The target is a PIN domain-containing protein from Leptospira.

Target sequence: MKVYLSASFLVPLLQSDKKETIKNLLLTSIDSNTRFFTSVYSIHLVFTILGVVSAEKKKMILRNLEDLTDQIFPISMNEIRSELLLSEGLGLEQVSALNEGMDVFYHYGKDEFLNHPLLKIRNFLRETN

Starting minibinder sequence: MRESRARLLYNLFKDADDERKREAMRRVFASPEEVLEFREYLERVGVPNVEEWIPAIVEVLAE

Here is the predicted structure of the unmutated complex.
Amino acid sequence: MKVYLSASFLVPLLQSDKKETIKNLLLTSIDSNTRFFTSVYSIHLVFTILGVVSAEKKKMILRNLEDLTDQIFPISMNEIRSELLLSEGLGLEQVSALNEGMDVFYHYGKDEFLNHPLLKIRNFLRETN
Amino acid sequence: MRESRARLLYNLFKDADDERKREAMRRVFASPEEVLEFREYLERVGVPNVEEWIPAIVEVLAE
């Protein structure tokens, strides 16, 4: 099972007050076939959301994300073009996940994402157990 | 087992309670060889309290 980690999921994972909660959710989700992925666009969103400007802090965050994932995907013009065609529903993170053949998209937030037949959305905010 | 995978598993397990850790260990290894590779990783890195990990590893290998 190939899992895409969105910025909305990665942000609380990097915050000290929410880190343990998200780690426990990951631990209950992981099995021998589970692999985690993200993209350079999601990393940029993480830096933007957290307001990180220091190169030193960016390097630390990047190292943590590289340890968490099997691969960080580049974003090409193909992803940009696909996002433009899907202007009513799928953002660039979901387009990247679809293009790279992900099975599940991890989200943590109140926002709703459009489902796609080939990409299941899992919103961990709604899993309050 | 890739070293990056072993590092991920260690970081998830080290902060988990014993029951969650034990239950997850039954799910995350594809073979007895992966269990042994994970043990070797823990020893190589020199994790604190290696003895707390060994009973769960032995239990998985016995299956």
């Amino acid at each position: 099972m190939k899992v895409y980690l969105s910025a909305s999921f990665l942000v609380p994972l990097l915050q000290s007050d929410k880190k343990e909660t998200i780690k426990n959710l990951l631990l209950t989700s992981i099995d021998s076939n589970t692999r985690f992925f993200t993209s350079v666009y999601s990393i940029h969103l993480v830096f933007t959301i957290l307001g990180v400007v220091s190169a030193e802090k960016k390097k630390m965050i990047l190292r943590n994300l590289e340890d968490l994932t099997d691969q960080i995907f580049p974003i090409s013009m193909n992803e940009i073009r696909s996002e433009l065609l899907l202007s009513e529903g799928l953002g660039l993170e979901q387009v990247s996940a679809l293009n790279e053949g992900m099975d599940v998209f991890y989200h943590y937030g109140k926002d709703e994402f459009l489902n796609h037949p080939l990409l299941k959305i899992r919103n961990f905010l709604r899993e309050t157990n | 087992m890739r070293e990056s995978r072993a590092r991920l598993l260690y970081n998830l397990f080290k902060d988990a309670d014993d029951e969650r850790k034990r239950e997850a260990m039954r799910r995350v290894f594809a073979s007895p060889e992966e269990v042994l590779e994970f043990r070797e990783y823990l020893e190589r890195v020199g994790v604190p309290n290696v003895e707390e990990w060994i009973p769960a590893i032995v239990e998985v290998l016995a299956e």

All structures and binding effects here are computed rather than measured, and may be mistaken.

## Design 1

Q: What does tryptophan in place of the binder's Arg5 do?

A: Predicted affinity falls. From helix 1, Arg5 rests on target Ile30 and hydrogen-bonds to the backbone of Asp31 and Thr34. Tryptophan probably cannot reproduce those bonds, though the mutant's placement is uncertain.

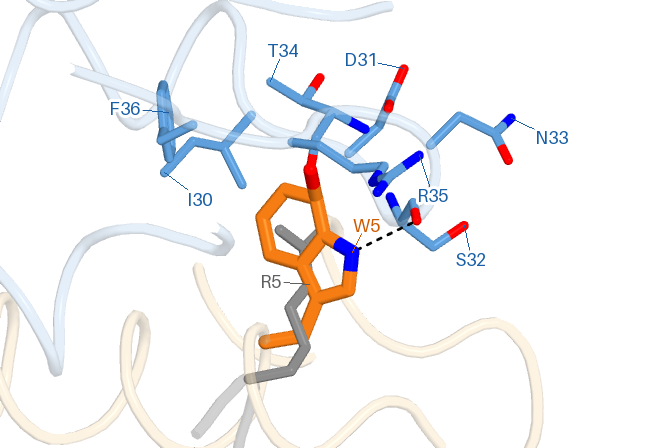
Tryptophan (orange) in place of Arg5 (gray), with target Ile30 through Phe36 (blue). These views use one predicted model apiece and draw its polar contacts as dashes; the text counts only contacts that most of the models share.

## Design 2

Q: How does leucine in place of Val28, in the binder's helix 2, fare?

A: It underperforms in silico. Valine lies against target Ile30 and Asp31. Leucine is also hydrophobic but yields no reliable pose, suggesting that hydrophobicity alone is insufficient here.

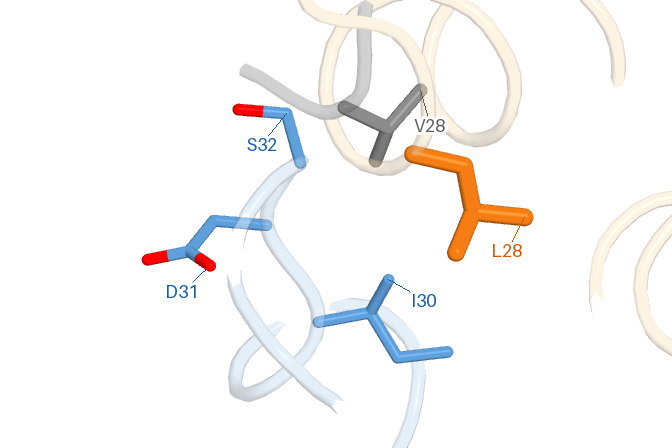
Leucine in place of Val28, with target Ile30, Asp31 and Ser32.

## Design 3

Q: What follows from glutamate in place of the binder's Arg27?

A: The predicted effect is negative. This helix 2 arginine hydrogen-bonds to the target backbone at Leu27, Ile30 and Ser32, and leans on Asp31. The mutant cannot be placed confidently, but glutamate's side chain donates no hydrogen bonds and may repel Asp31.

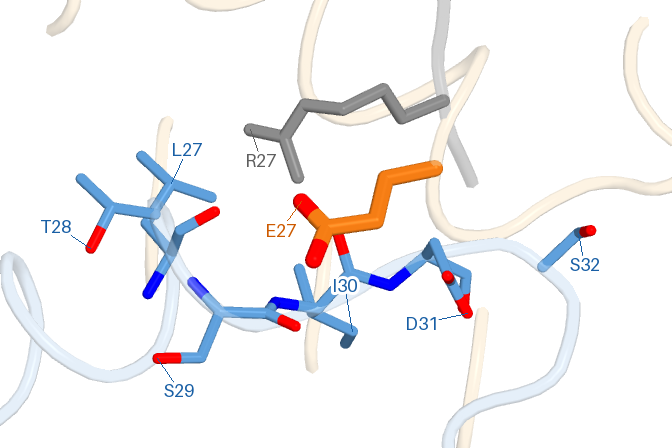
Glutamate in place of Arg27, overlaid on the incumbent's pose, with target Leu27 through Ser32.

## Design 4

Q: What about tyrosine in place of the binder's Val28?

A: This design is less likely to bind, by the model. No dependable pose emerges. Tyrosine's hydroxyl may be hard to accommodate where valine meets target Ile30 and Asp31.

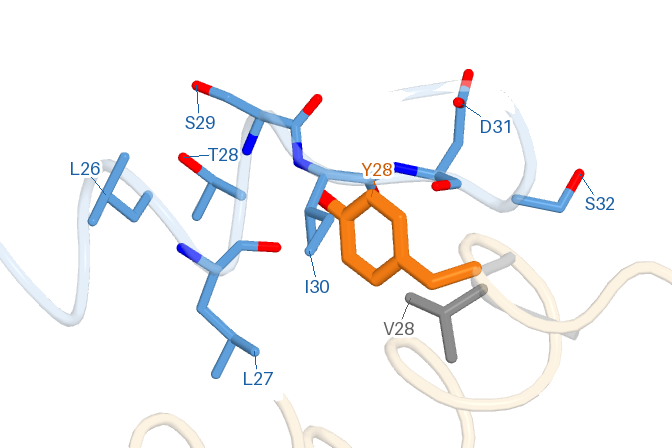
Tyrosine in place of Val28, overlaid on the incumbent's pose, with target Leu26 through Ser32.

## Design 5

Q: How does the binder respond to tyrosine in place of Leu8?

A: The modelled interface deteriorates. Leu8, on helix 1, nestles against target Phe36 and Leu68. A rigid ring with a polar tip plausibly fits this oily patch poorly, although its position is unresolved.

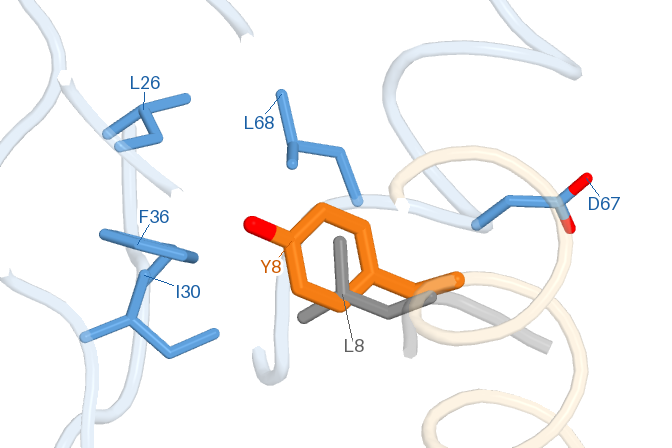
Tyrosine in place of Leu8, with target Leu26, Ile30, Phe36, Asp67 and Leu68.

## Design 6

Q: Suppose the binder has serine in place of Arg5, tryptophan in place of Ala24 and glutamine in place of Arg27. What happens?

A: Predicted affinity falls. Both arginines bond to the target backbone, while Ala24 touches target Leu27. Losing those bonds is a plausible cause, but the pose is uncertain and no mutation can be singled out.

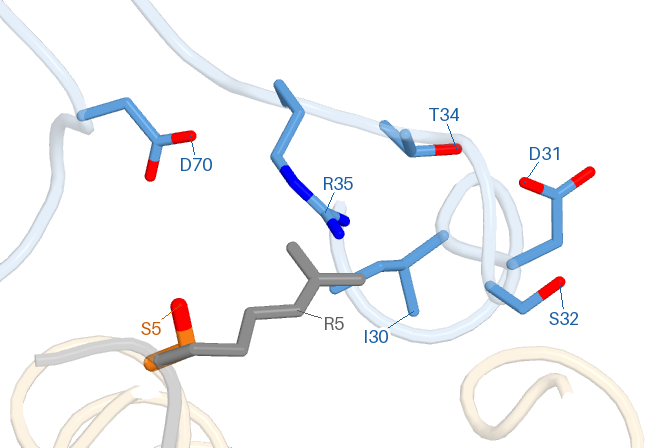
Serine in place of Arg5, overlaid on the incumbent's pose, with target residues including Asp31, Thr34 and Arg35.

## Design 7

Q: What does methionine in place of the binder's Phe13 do?

A: Predicted affinity rises, and this design becomes the incumbent. Either side chain reaches from helix 1 to target Leu27, but binder Asn11 now gains a backbone hydrogen bond to target Lys23. Flexible methionine may let the helix settle more favorably.

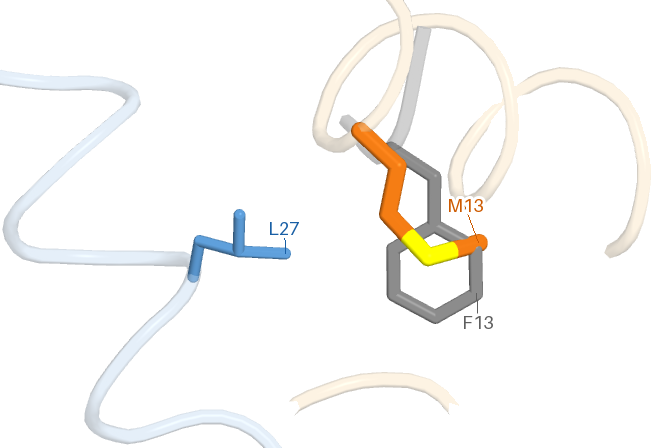
Methionine in place of Phe13, with target Leu27.

## Design 8

Q: With Met13 carried forward, how does tyrosine in place of the binder's Phe29 fare?

A: It underperforms badly in silico, with no trustworthy pose. Phe29 sits in a loop and only grazes target Ser32, so its contacts do not explain the loss.

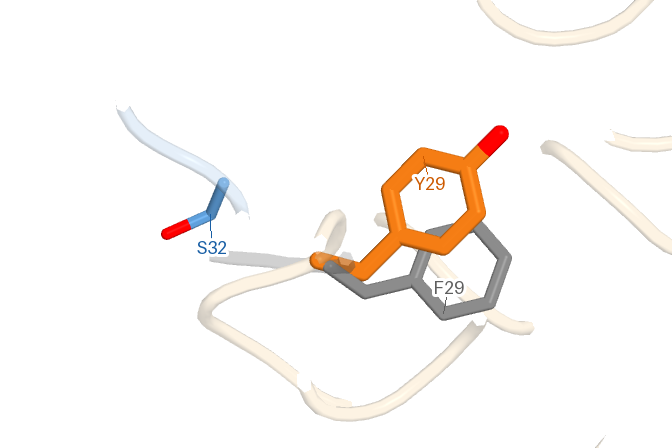
Tyrosine in place of Phe29, overlaid on the incumbent's pose, with target Ser32.

## Design 9

Q: What if the binder combines phenylalanine in place of both Leu8 and Val28 with glutamate in place of Pro55?

A: The predicted effect is strongly negative. Leu8 meets target Phe36 and Leu68, Val28 meets target Ile30, and Pro55, in helix 4, has no steady partner. Enlarging two contact residues may disturb the fit, but the new arrangement is unclear.

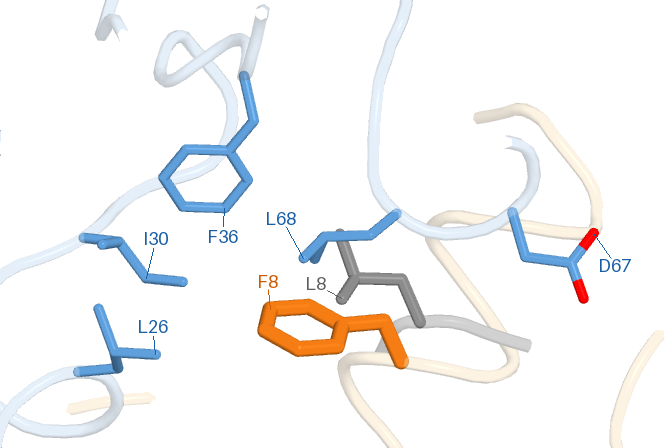
Phenylalanine in place of Leu8, with target Leu26, Ile30, Phe36, Asp67 and Leu68.

## Design 10

Q: How does a binder fare with phenylalanine in place of Leu8, serine in place of Asp15 and valine in place of Ala24?

A: By the model, it is far less likely to bind. Serine cannot keep Asp15's salt bridge to target Lys23, and the other mutations add bulk near target Phe36, Leu68 and Leu27. Any could contribute, and no firm pose distinguishes them.

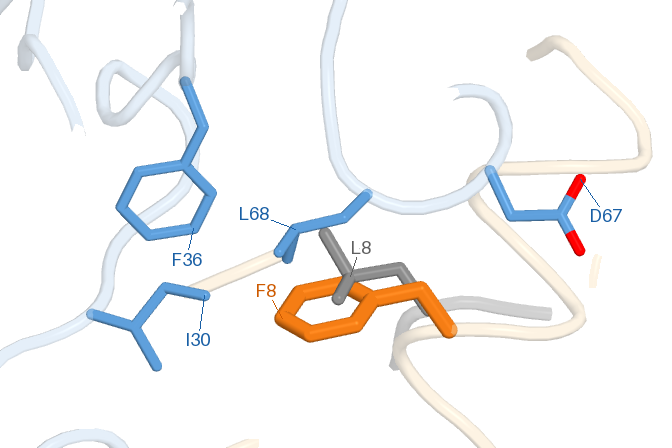
Phenylalanine in place of Leu8, with target Ile30, Phe36, Asp67 and Leu68.

## Design 11

Q: What does phenylalanine in place of the binder's Val28 do alone?

A: Predicted affinity falls steeply. Valine touches target Ile30, whereas the ring reaches both Ile30 and Leu27. This broader hydrophobic contact does not account for the drop.

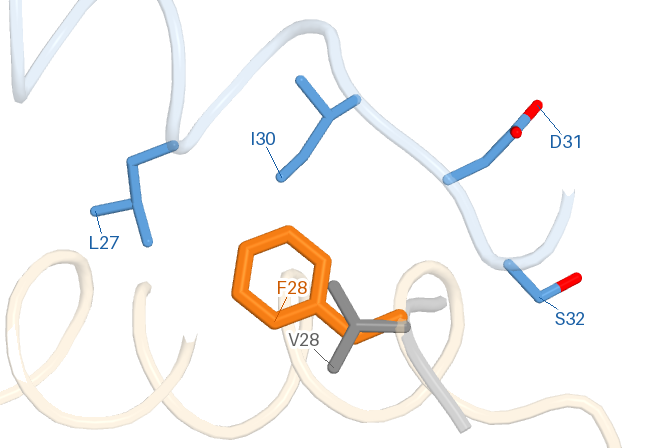
Phenylalanine in place of Val28, with target Leu27, Ile30, Asp31 and Ser32.

## Design 12

Q: What comes of giving the binder tyrosine in place of Asp15, threonine in place of Ala16 and glutamate in place of Ala24?

A: The modelled interface deteriorates sharply, leaving no reliable pose. In the incumbent's loop, Asp15 pairs with target Lys23 and Ala16 brushes target Leu27, on which Ala24 also rests. Losing the salt bridge and putting charge beside a leucine may both be costly.

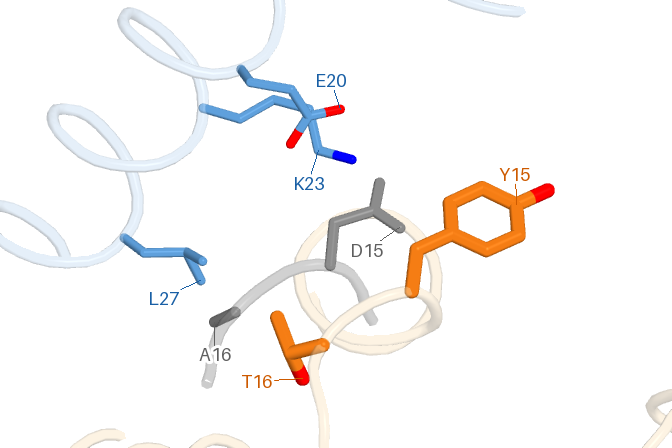
Tyrosine in place of Asp15 and threonine in place of Ala16, with target Glu20, Lys23 and Leu27.

## Design 13

Q: What about glycine in place of the binder's Arg7?

A: The design greatly underperforms in silico. Arg7 lies against target Asp67 and forms a salt bridge with it. Glycine offers no side chain and may loosen helix 1, though the mutant's placement is unsettled.

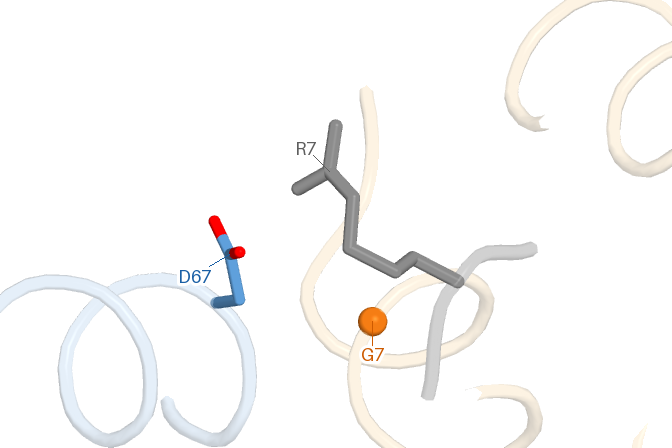
Glycine in place of Arg7, with target Asp67.

## Design 14

Q: How does tyrosine in place of Val28 fare now that the binder carries Met13?

A: The predicted effect is heavily negative. Again, no convincing pose shows what replaces valine's contact with target Ile30. Met13 apparently does not make tyrosine acceptable here.

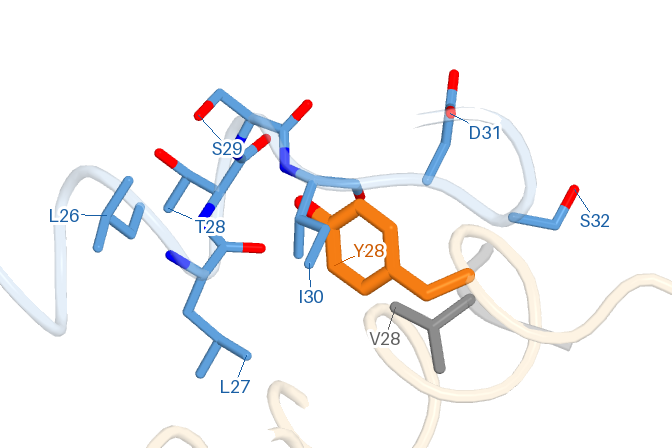
Tyrosine in place of Val28, overlaid on the incumbent's pose, with target Leu26 through Ser32.

## Design 15

Q: What does arginine in place of the binder's Lys14 do?

A: Predicted affinity is essentially unchanged, and the incumbent stays. Lysine, on helix 1, only skims target Lys23, and arginine makes no lasting contact. Swapping like charges at the interface's edge probably matters little.

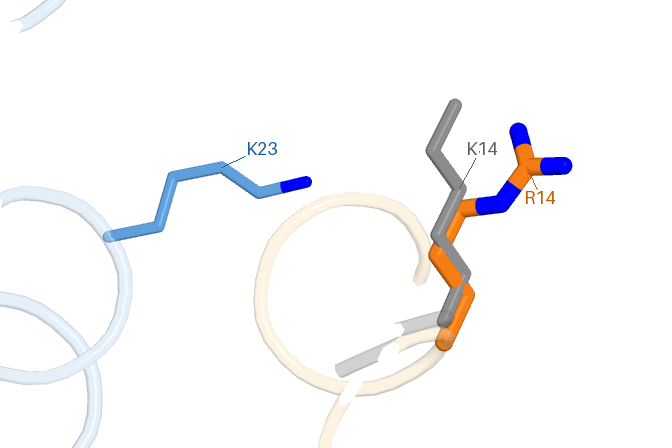
Arginine in place of Lys14, with target Lys23.

## Design 16

Q: What if the binder has glycine in place of Ser4, phenylalanine in place of Val28 and leucine in place of Val35?

A: The modelled interface improves greatly, and all three mutations are kept. Gly4, like serine, scarcely reaches target Asp67, and position 35 in helix 3 still has no steady target contact. Phe28 covers target Leu27 as well as Ile30, while binder Ala24 loses touch with Leu27. Binder Arg2 gains hydrogen bonds to the target backbone at Glu66, Asp67 and Thr69.

Since Phe28 alone is strongly unfavorable, the gain appears to need one or both companions. Glycine may free the binder's N-terminus to position Arg2, and leucine may adjust packing between helices, but neither is tested separately.

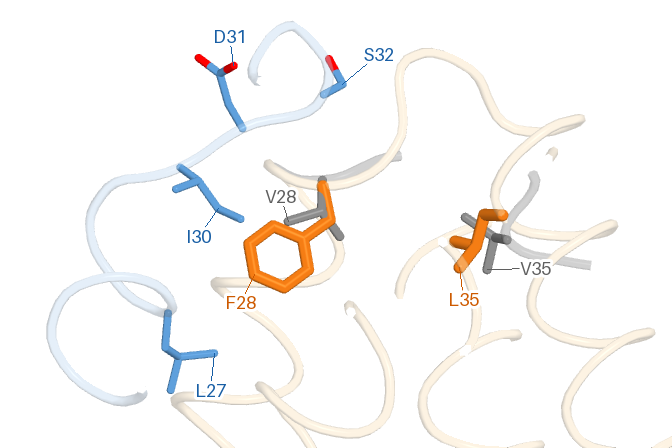
Phenylalanine in place of Val28 and leucine in place of Val35, with target Leu27, Ile30, Asp31 and Ser32.

## What the target wants

Design 16 is the overall best and far outperforms the start in silico, with a confidently predicted interface.

Its sequence, carrying Gly4, Met13, Phe28 and Leu35: MREGRARLLYNLMKDADDERKREAMRRFFASPEELLEFREYLERVGVPNVEEWIPAIVEVLAE

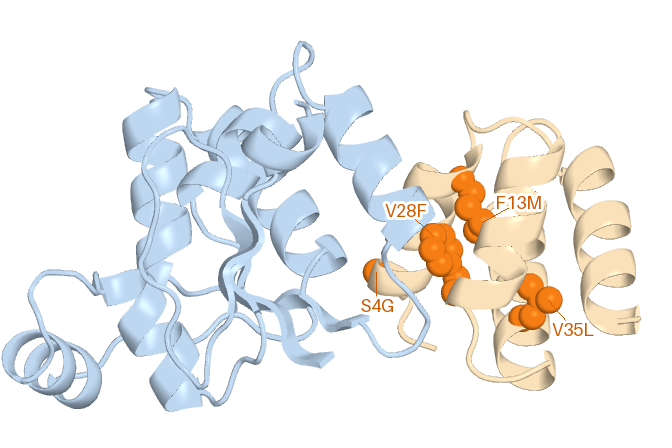
The final complex, with the target pale blue, the binder pale orange and the mutated side chains as orange spheres.

The predictions favor a hydrophobic center: binder Leu8 against target Phe36 and Leu68, Leu12 against target Lys23 and Leu26, and Phe28 against target Leu27 and Ile30. Phenylalanine at 28 is favored only alongside Gly4 and Leu35; otherwise valine beats every replacement tried. Methionine is preferred to phenylalanine at 13, perhaps by helping Asn11 bond to target Lys23.

Around that center, the model favors binder arginines that reach acidic side chains and exposed backbone. Arg7 pairs with target Asp67, and Arg2 with target Asp70 and the nearby backbone. Arg5 bonds to the target backbone at Asp31 and Thr34, and Arg27 at Leu27, Ile30 and Ser32.

The predictions argue against replacing Arg5, Arg7 or Arg27, and against tyrosine at binder positions 8, 28 or 29. Phenylalanine at 8, larger residues at 24 and replacements for Asp15 also look unfavorable, though that evidence comes only from combined mutations.